Antibody Fv variants against glutamate 5-kinase

Target, glutamate 5-kinase: MGYIQDKINAKVPKAFDGKLSDAVRRFTGSREIAGEYDPVTGSSTTTVAYSGRGVFSGYSVQEVDDQHIRRTDVKLSGVLQNELILDADQAPATPKVDDTIDGMLVVNVGQDPAKATWTIQLRRP

Starting Fv, with heavy (HC) and light (LC) chains each numbered sequentially: VH: QVQLVQSGAEVKKPGASVKVSCKAFGYTFTKYQIHWVRQAPGQGLEWVGWIYPNLGRTNYAQKFQGRVTMTRDTSISTAYMELSRLRSDDTAVYYCARYPHGKNALDIWGQGTMVTVSS VL: DIQMTQSPSSVSASVGDRVTIACRASESVLTYLNWYQQRPGKAPQLLIYAASKLQSGVPSRFSGSGSGTDFTLTINSLQPEDFATYYCQQTQRDPSTFGGGTKLEIK

This is the structural model for those sequences.
Amino acid sequence: MGYIQDKINAKVPKAFDGKLSDAVRRFTGSREIAGEYDPVTGSSTTTVAYSGRGVFSGYSVQEVDDQHIRRTDVKLSGVLQNELILDADQAPATPKVDDTIDGMLVVNVGQDPAKATWTIQLRRP
Amino acid sequence: QVQLVQSGAEVKKPGASVKVSCKAFGYTFTKYQIHWVRQAPGQGLEWVGWIYPNLGRTNYAQKFQGRVTMTRDTSISTAYMELSRLRSDDTAVYYCARYPHGKNALDIWGQGTMVTVSS
Amino acid sequence: DIQMTQSPSSVSASVGDRVTIACRASESVLTYLNWYQQRPGKAPQLLIYAASKLQSGVPSRFSGSGSGTDFTLTINSLQPEDFATYYCQQTQRDPSTFGGGTKLEIK
């Protein structure tokens, strides 16, 4: 198990820097956290923001199940966990359901078995 | 005060290498990518690549792949760009700039380092 | 690679005029589009990020608009210190790319 994890952690960054570089795009994500009303913003929320890069694609016919994965959903894959970082302090970010990434709603967050990457299911508004 | 201070001008012959330094002040160096951008005399801006100081990861424009090496020394908050096998069309001002992920933009620039390659 | 086309390459205008500068991306960059000002002999300075967000310390006469492939920088009430070259930049994908620049000359 450790050997397999180490191989995945080494190969994904190299693929992003090599053969897959044309498919990799930067993105920003955010989460609203409830708090006290701020009259400057006119809001009672604070925004937590993060940034990363990954591959945006559709779901295959085999993946669509009409209950949890819709044909129009977007798969954001290959997001390295050590490259998804909070804007404020550069700590690793954890994406969560109900976050917004590039204007799309996060409806599911998965990990590869080695816990090196995130796979994020996005839904258009 | 947040700033990036670069090493001084260099004059090199074709075939040589140059290493430009970029020292960060006033912020946590490892939190932000450093991008390198060059500008030949009278020309526009050309992206060379970036380094992410926390792990030393880099990405280079294909044009420079094999000739450029970006490194850092986190103990002195300094990034480096080395360009080898210089030719006359490498004559340019080389800038380093900070890349905050929250902006996805180059918000603070070094003063630039003129590298002149002449035979 | 994403090509950024800037127009015009140069423009002359008078103090007080409104100037617009266009930037077109060869494919969608969403709002990952920035504008920089470079005065002669100086490093570029960030004006606008995320297509329309004004960088701290930049006068409000500067504004940016657009998304996808077509973007505009607007300078209202042009001032003498606005004599400079302006560059757009996309940061959605590496390699990051800049437009060719627009030289603004004050009459």
């Amino acid at each position: 198990m450790g050997y397999i994890q180490d191989k995945i952690n080494a190969k994904v960054p190299k693929a992003f820097d090599g053969k897959l570089s044309d498919a990799v795009r930067r993105f920003t994500g955010s989460r609203e956290i409830a708090g006290e009303y701020d009259p400057v913003t006119g809001s009672s929320t604070t925004t937590v923001a993060y940034s990363g890069r990954g591959v945006f694609s559709g779901y295959s016919v085999q993946e669509v199940d009409d209950q949890h994965i819709r044909r129009t959903d977007v798969k954001l894959s290959g997001v390295l966990q050590n490259e998804l970082i909070l804007d404020a302090d550069q700590a690793p970010a954890t994406p969560k359901v109900d976050d917004t990434i590039d204007g799309m709603l996060v409806v599911n967050v998965g990990q590869d078995p080695a816990k090196a990457t995130w796979t994020i299911q996005l839904r258009r508004p | 005060q947040v700033q990036l201070v670069q090493s001084g001008a260099e004059v090199k012959k074709p075939g040589a290498s140059v290493k430009v330094s970029c020292k960060a002040f006033g912020y946590t160096f490892t939190k932000y990518q450093i991008h390198w951008v060059r500008q030949a005399p009278g020309q526009g801006l050309e992206w060379v690549g970036w380094i992410y100081p926390n792990l030393g990861r880099t990405n280079y424009a294909q044009k420079f792949q094999g000739r450029v090496t970006m490194t850092r020394d986190t103990s002195i908050s300094t990034a480096y760009m080395e360009l080898s096998r210089l030719r006359s069309d490498d004559t340019a001002v080389y800038y380093c700039a900070r890349y905050p992920h929250g902006k996805n933009a180059l918000d603070i620039w070094g003063q630039g380092t003129m590298v002149t390659v002449s035979s | 690679d994403i090509q950024m086309t800037q127009s015009p390459s140069s423009v002359s205008a008078s103090v007080g005029d409104r100037v617009t500068i266009a930037c077109r991306a060869s494919e969608s960059v969403l709002t990952y589009l920035n504008w920089y000002q470079q005065r002669p002999g100086k490093a570029p300075q960030l004006l606008i990020y995320a297509a329309s967000k004004l960088q701290s310390g930049v006068p409000s006469r500067f504004s940016g608009s657009g998304s996808g492939t077509d973007f505009t920088l607007t300078i209202n009430s042009l001032q003498p210190e606005d004599f400079a070259t302006y560059y757009c930049q996309q940061t959605q994908r590496d390699p990051s790319t800049f437009g060719g620049g627009t030289k603004l000359e004050i009459k």

All structures and outcomes here were predicted, and nothing rests on measured binding.

The first mutant carried LC Arg93Tyr in CDR-L3, where the arginine lay against target Arg25 and hydrogen-bonded to the backbone of target Asp22. It underperformed the starting design in silico, so that design remained the parent. No reliable pose emerged; the rigid ring may have been too bulky for the site.

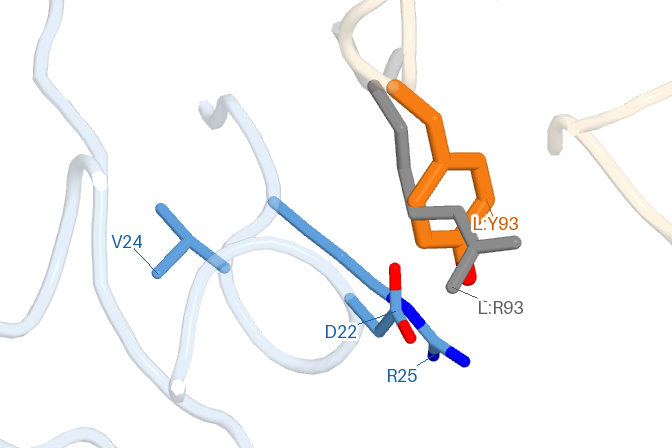
LC Arg93Tyr laid onto the parent's pose near target Asp22, Val24 and Arg25, with the old side chain gray, the new one orange and target residues blue. Throughout, dashed lines are the polar contacts of just the one model drawn; a bond that most other predictions lack is treated as absent in the text.

HC Asn104Glu altered a CDR-H3 residue that only grazed target Arg26, Thr28 and Ser51. This mutant underperformed by a wide margin and was dropped. It could not be placed with confidence, perhaps because a longer, charged side chain was hard to accommodate there, even near an arginine.

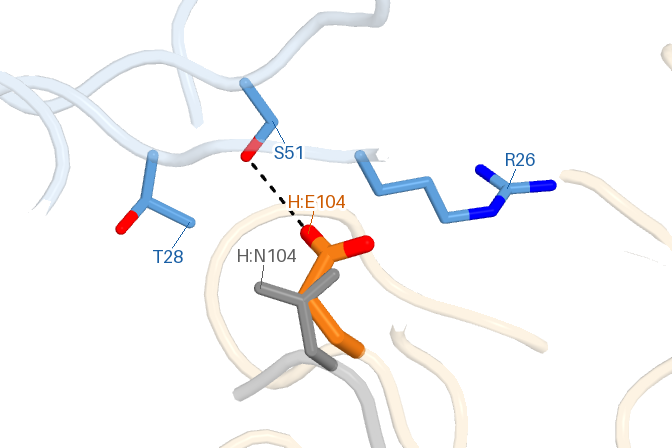
HC Asn104Glu with target Arg26, Thr28 and Ser51.

LC Arg93Leu put an aliphatic side chain in place of the arginine that met target Asp22 and Arg25. The parent outperformed it in silico and was kept. The pose was again uncertain, but hydrophobicity alone did not seem to satisfy this position.

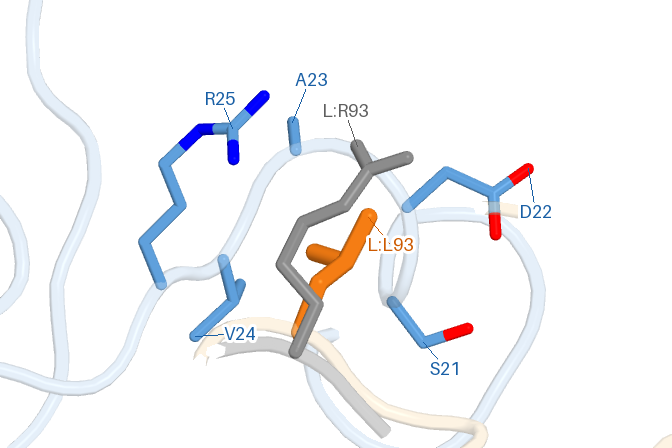
LC Arg93Leu beside target Ser21 through Arg25.

HC His35Tyr in CDR-H1 was paired with LC Tyr32Asn in CDR-L1. The histidine scarcely reached target Arg26, whereas the tyrosine rested on target Phe27, Thr28 and Asp102 and hydrogen-bonded to the latter two, including the Thr28 backbone. The pair underperformed heavily and was discarded. No dependable pose was found. Asparagine was probably too short to preserve the tyrosine's network, although neither replacement was tested alone.

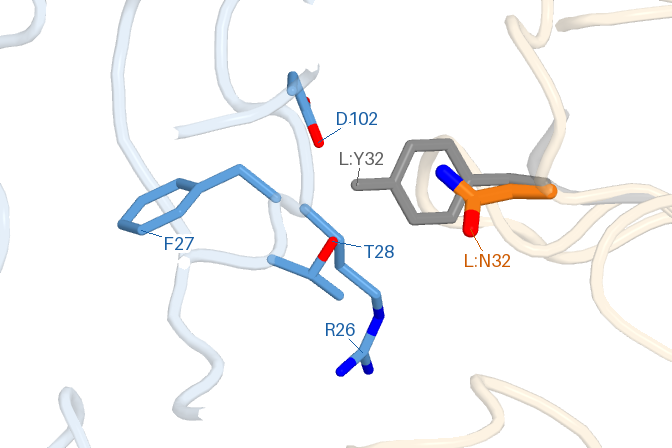
LC Tyr32Asn laid onto the parent's pose, with target Arg26, Phe27, Thr28 and Asp102.

HC Thr58Asn and HC Tyr99Phe came together. The CDR-H2 threonine brushed target Asp17, and the CDR-H3 tyrosine lay against target Arg26. In silico this mutant outperformed the parent and took its place. Asparagine still only brushed Asp17 and phenylalanine kept the packing on Arg26, so the contacts did not explain the gain or assign it to either replacement.

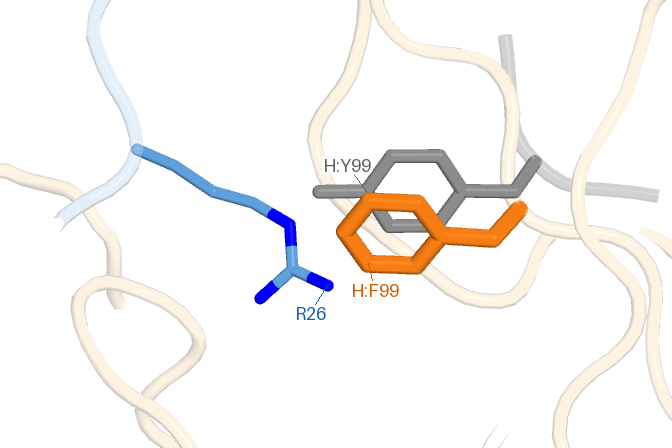
HC Tyr99Phe with target Arg26.

LC Arg93Val replaced an arginine that, in this parent, pressed against target Arg25 and brought two positive charges close. The mutant outperformed the parent and was carried forward. Valine kept the packing, LC Gln92 gained a hydrogen bond to target Arg25, and LC Asp1 no longer sat near the like-charged target Asp22. Relief of repulsion probably helped, but tyrosine and leucine had also removed the charge, albeit in the earlier parent. Valine's compact, beta-branched shape may therefore have mattered too.

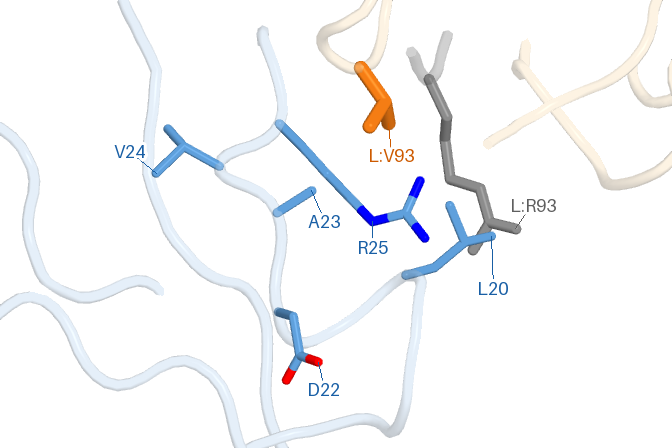
LC Arg93Val with target Leu20 and Asp22 through Arg25.

LC Gln92Leu changed the neighbouring CDR-L3 residue, which packed and hydrogen-bonded with target Arg25 and made a backbone-to-backbone hydrogen bond with target Arg26. It underperformed in silico, and glutamine stayed. Leucine preserved the packing and the backbone bond, pointing to the lost side-chain hydrogen bond as the likely cost.

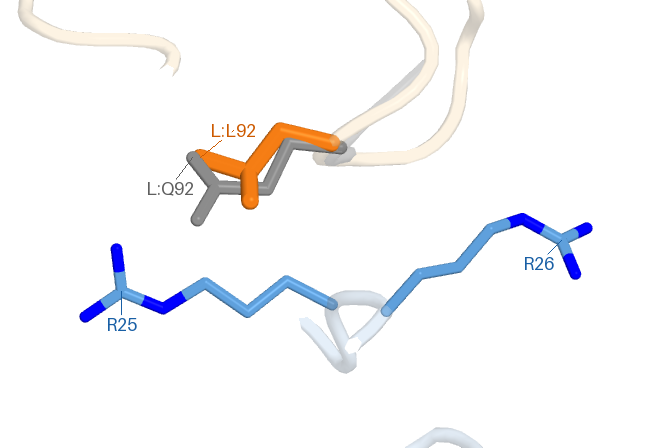
LC Gln92Leu with target Arg25 and Arg26.

LC Glu27Leu and LC Tyr32Pro were combined in CDR-L1. The glutamate had no consistent partner, while the tyrosine held its network with target Phe27, Thr28 and Asp102. The parent far outperformed this mutant and was retained. No trustworthy pose resulted. Proline lacks the aromatic ring and hydroxyl and could have distorted the loop, though its effect was not separated from that of the leucine.

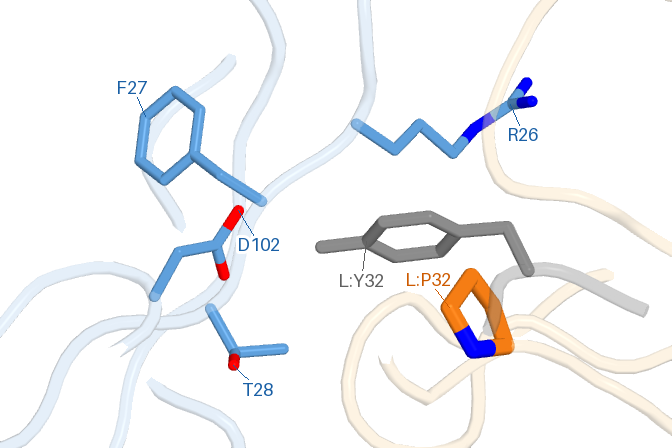
LC Tyr32Pro with target Arg26, Phe27, Thr28 and Asp102.

LC Leu30Glu introduced an acid where the CDR-L1 leucine leaned on target Asp102. The mutant underperformed and was set aside. Glutamate formed a salt bridge with target Arg25 but also sat near the negative Asp102, and LC Tyr32 lost a hydrogen bond to target Thr28 and its packing on Asp102. Repulsion and the disturbed tyrosine apparently outweighed the new bridge.

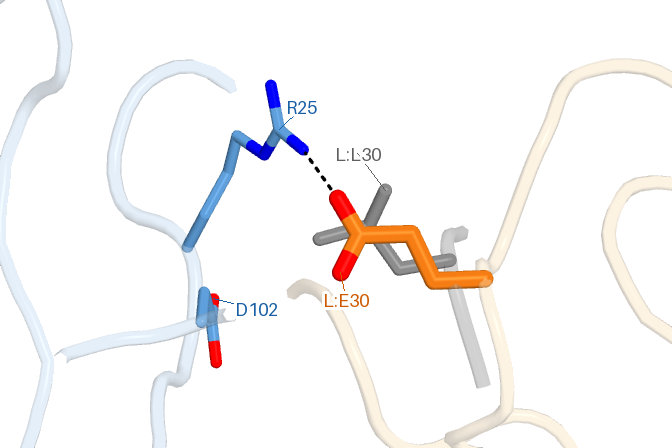
LC Leu30Glu with target Arg25 and Asp102.

HC Lys31Gln replaced a CDR-H1 lysine that touched target Gln90 and hydrogen-bonded to the backbone of target Asp89. It ran about level with the parent in silico and was not adopted. Glutamine kept the Gln90 contact without the hydrogen bond, and LC Tyr32 lost its packing on target Thr28. Neither loss appeared costly.

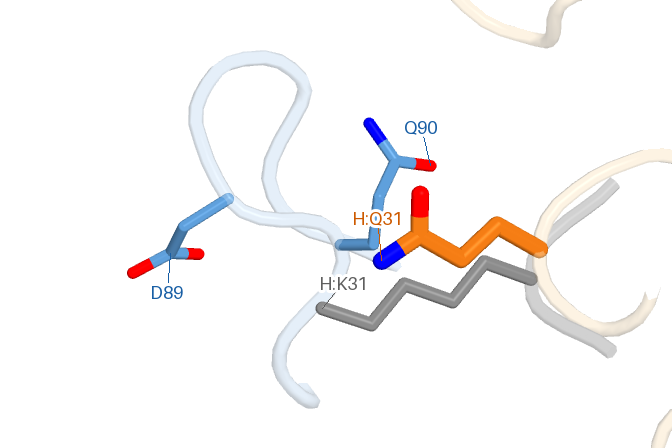
HC Lys31Gln with target Asp89 and Gln90.

HC Asn58Thr restored the starting residue at a position with no persistent target contact in the parent. Performance was essentially unchanged, and asparagine stayed. Threonine found no steady partner either, suggesting that this position contributed little by itself.

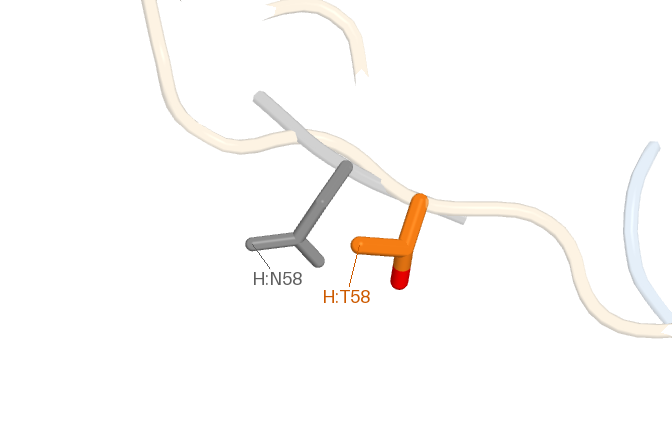
HC Asn58Thr, with no target residue near enough to draw.

HC Tyr32Leu removed a CDR-H1 ring that rested on target Gln90. The mutant roughly matched the parent, which was kept. Leucine made the same contact, so an aromatic side chain seemed unnecessary there.

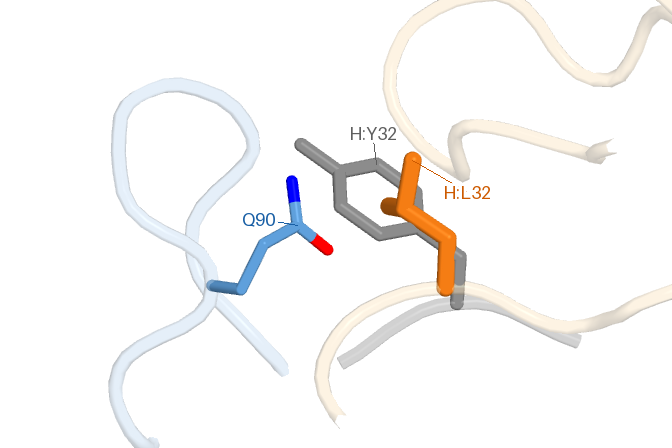
HC Tyr32Leu with target Gln90.

HC Gln33Glu added a charge to a CDR-H1 residue that, in this parent, only skimmed target Arg26. Outperforming the parent in silico, it became the new one. Glutamate formed a salt bridge with Arg26, which gave up its bridge to LC Asp94 and its hydrogen bond to the LC Thr91 backbone. The exchange suggested that an acid at HC position 33 was better placed to pair with this arginine.

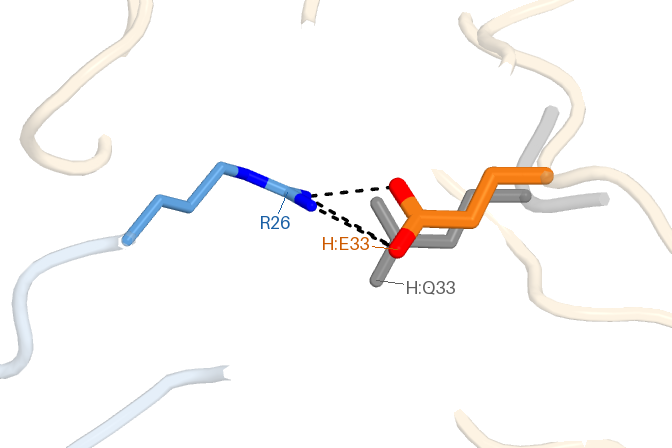
HC Gln33Glu with target Arg26.

HC Phe99Tyr returned the hydroxyl to the ring lying against target Arg26. The two versions performed about equally, and phenylalanine remained. Tyrosine kept the packing and added a hydrogen bond to Arg26, whose value may have been offset by the cost of taking the hydroxyl out of water.

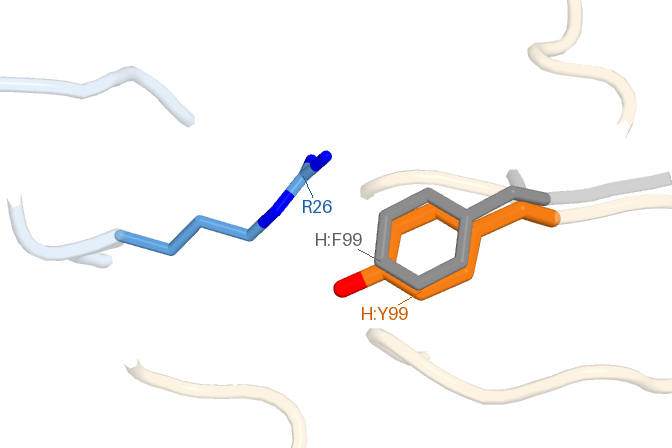
HC Phe99Tyr with target Arg26.

HC Leu55Ser shortened a CDR-H2 side chain in contact with target Asn82. It neither outperformed nor underperformed appreciably, leaving the parent in place. Serine just reached target Glu83, while HC Tyr52 gained packing on Glu83 and HC Arg57 on target Leu80, possibly compensating for the missing leucine.

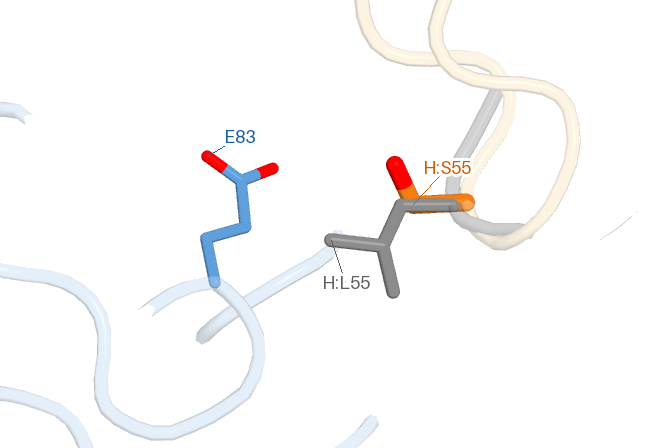
HC Leu55Ser near target Glu83, with the parent laid onto the mutant's pose.

LC Ser28Gly removed a CDR-L1 side chain that touched and hydrogen-bonded to target Asp17. In silico the mutant was on a par with the parent, and serine was retained. Glycine made only glancing contact with target Asp17 and Arg25, so the hydrogen bond appeared dispensable.

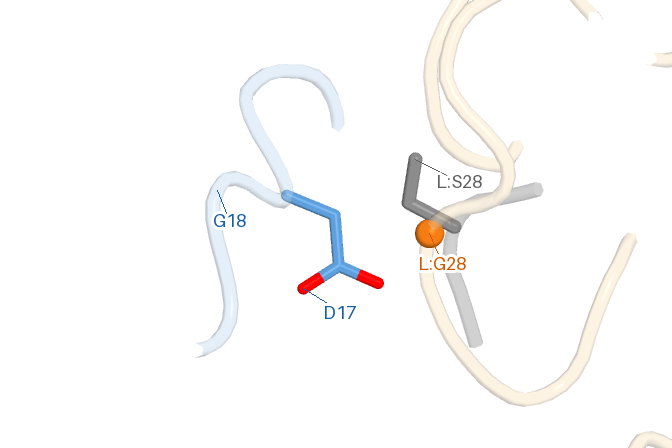
LC Ser28Gly with target Asp17 and Gly18.

The best design overall carried HC Gln33Glu, HC Thr58Asn, HC Tyr99Phe and LC Arg93Val. It far outperformed the starting Fv in silico, and its interface was predicted with confidence.

Its sequence: VH: QVQLVQSGAEVKKPGASVKVSCKAFGYTFTKYEIHWVRQAPGQGLEWVGWIYPNLGRNNYAQKFQGRVTMTRDTSISTAYMELSRLRSDDTAVYYCARFPHGKNALDIWGQGTMVTVSS VL: DIQMTQSPSSVSASVGDRVTIACRASESVLTYLNWYQQRPGKAPQLLIYAASKLQSGVPSRFSGSGSGTDFTLTINSLQPEDFATYYCQQTQVDPSTFGGGTKLEIK

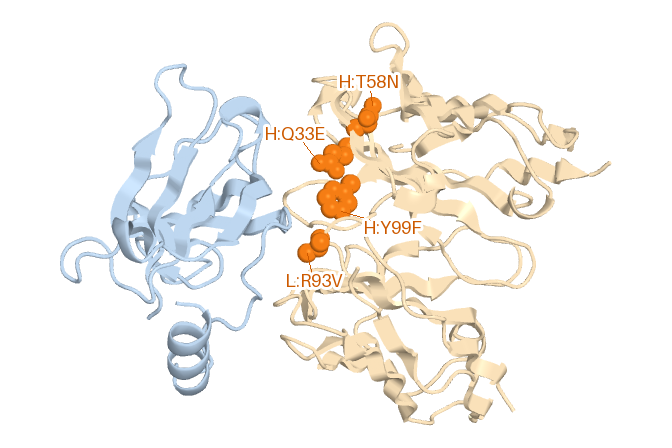
The whole final complex, with the target pale blue, the binder pale orange and side chains that differ from the start as orange spheres.

The predictions favored a binder organized around target Arg25 through Thr28 and Asp102. Target Arg26 was best met by an acid at HC 33, alongside an aromatic ring at HC 99, where phenylalanine and tyrosine served alike. Target Arg25 suited a hydrogen-bonding glutamine at LC 92 and a compact, neutral valine at LC 93. LC Tyr32 appeared to anchor target Phe27, Thr28 and Asp102 through its ring and hydroxyl, with uncharged LC Leu30 beside it.

The final model also joined HC Arg57 to target Glu83, HC His101 to target Ser51 and Ile85, and LC Glu27 to target Lys19 and Arg25, but no mutant isolated those contributions. HC 31, 32, 55 and 58 and LC 28 tolerated the replacements tried.

The predictions disfavored glutamate at HC 104 or LC 30, leucine at LC 92, and tyrosine or leucine at LC 93. Both double mutants lacking LC Tyr32 fared very poorly, which argued for keeping it. Being near a target arginine was not enough to justify an acid: the one that helped matched the size of the residue it replaced and formed a salt bridge with no target acid close by.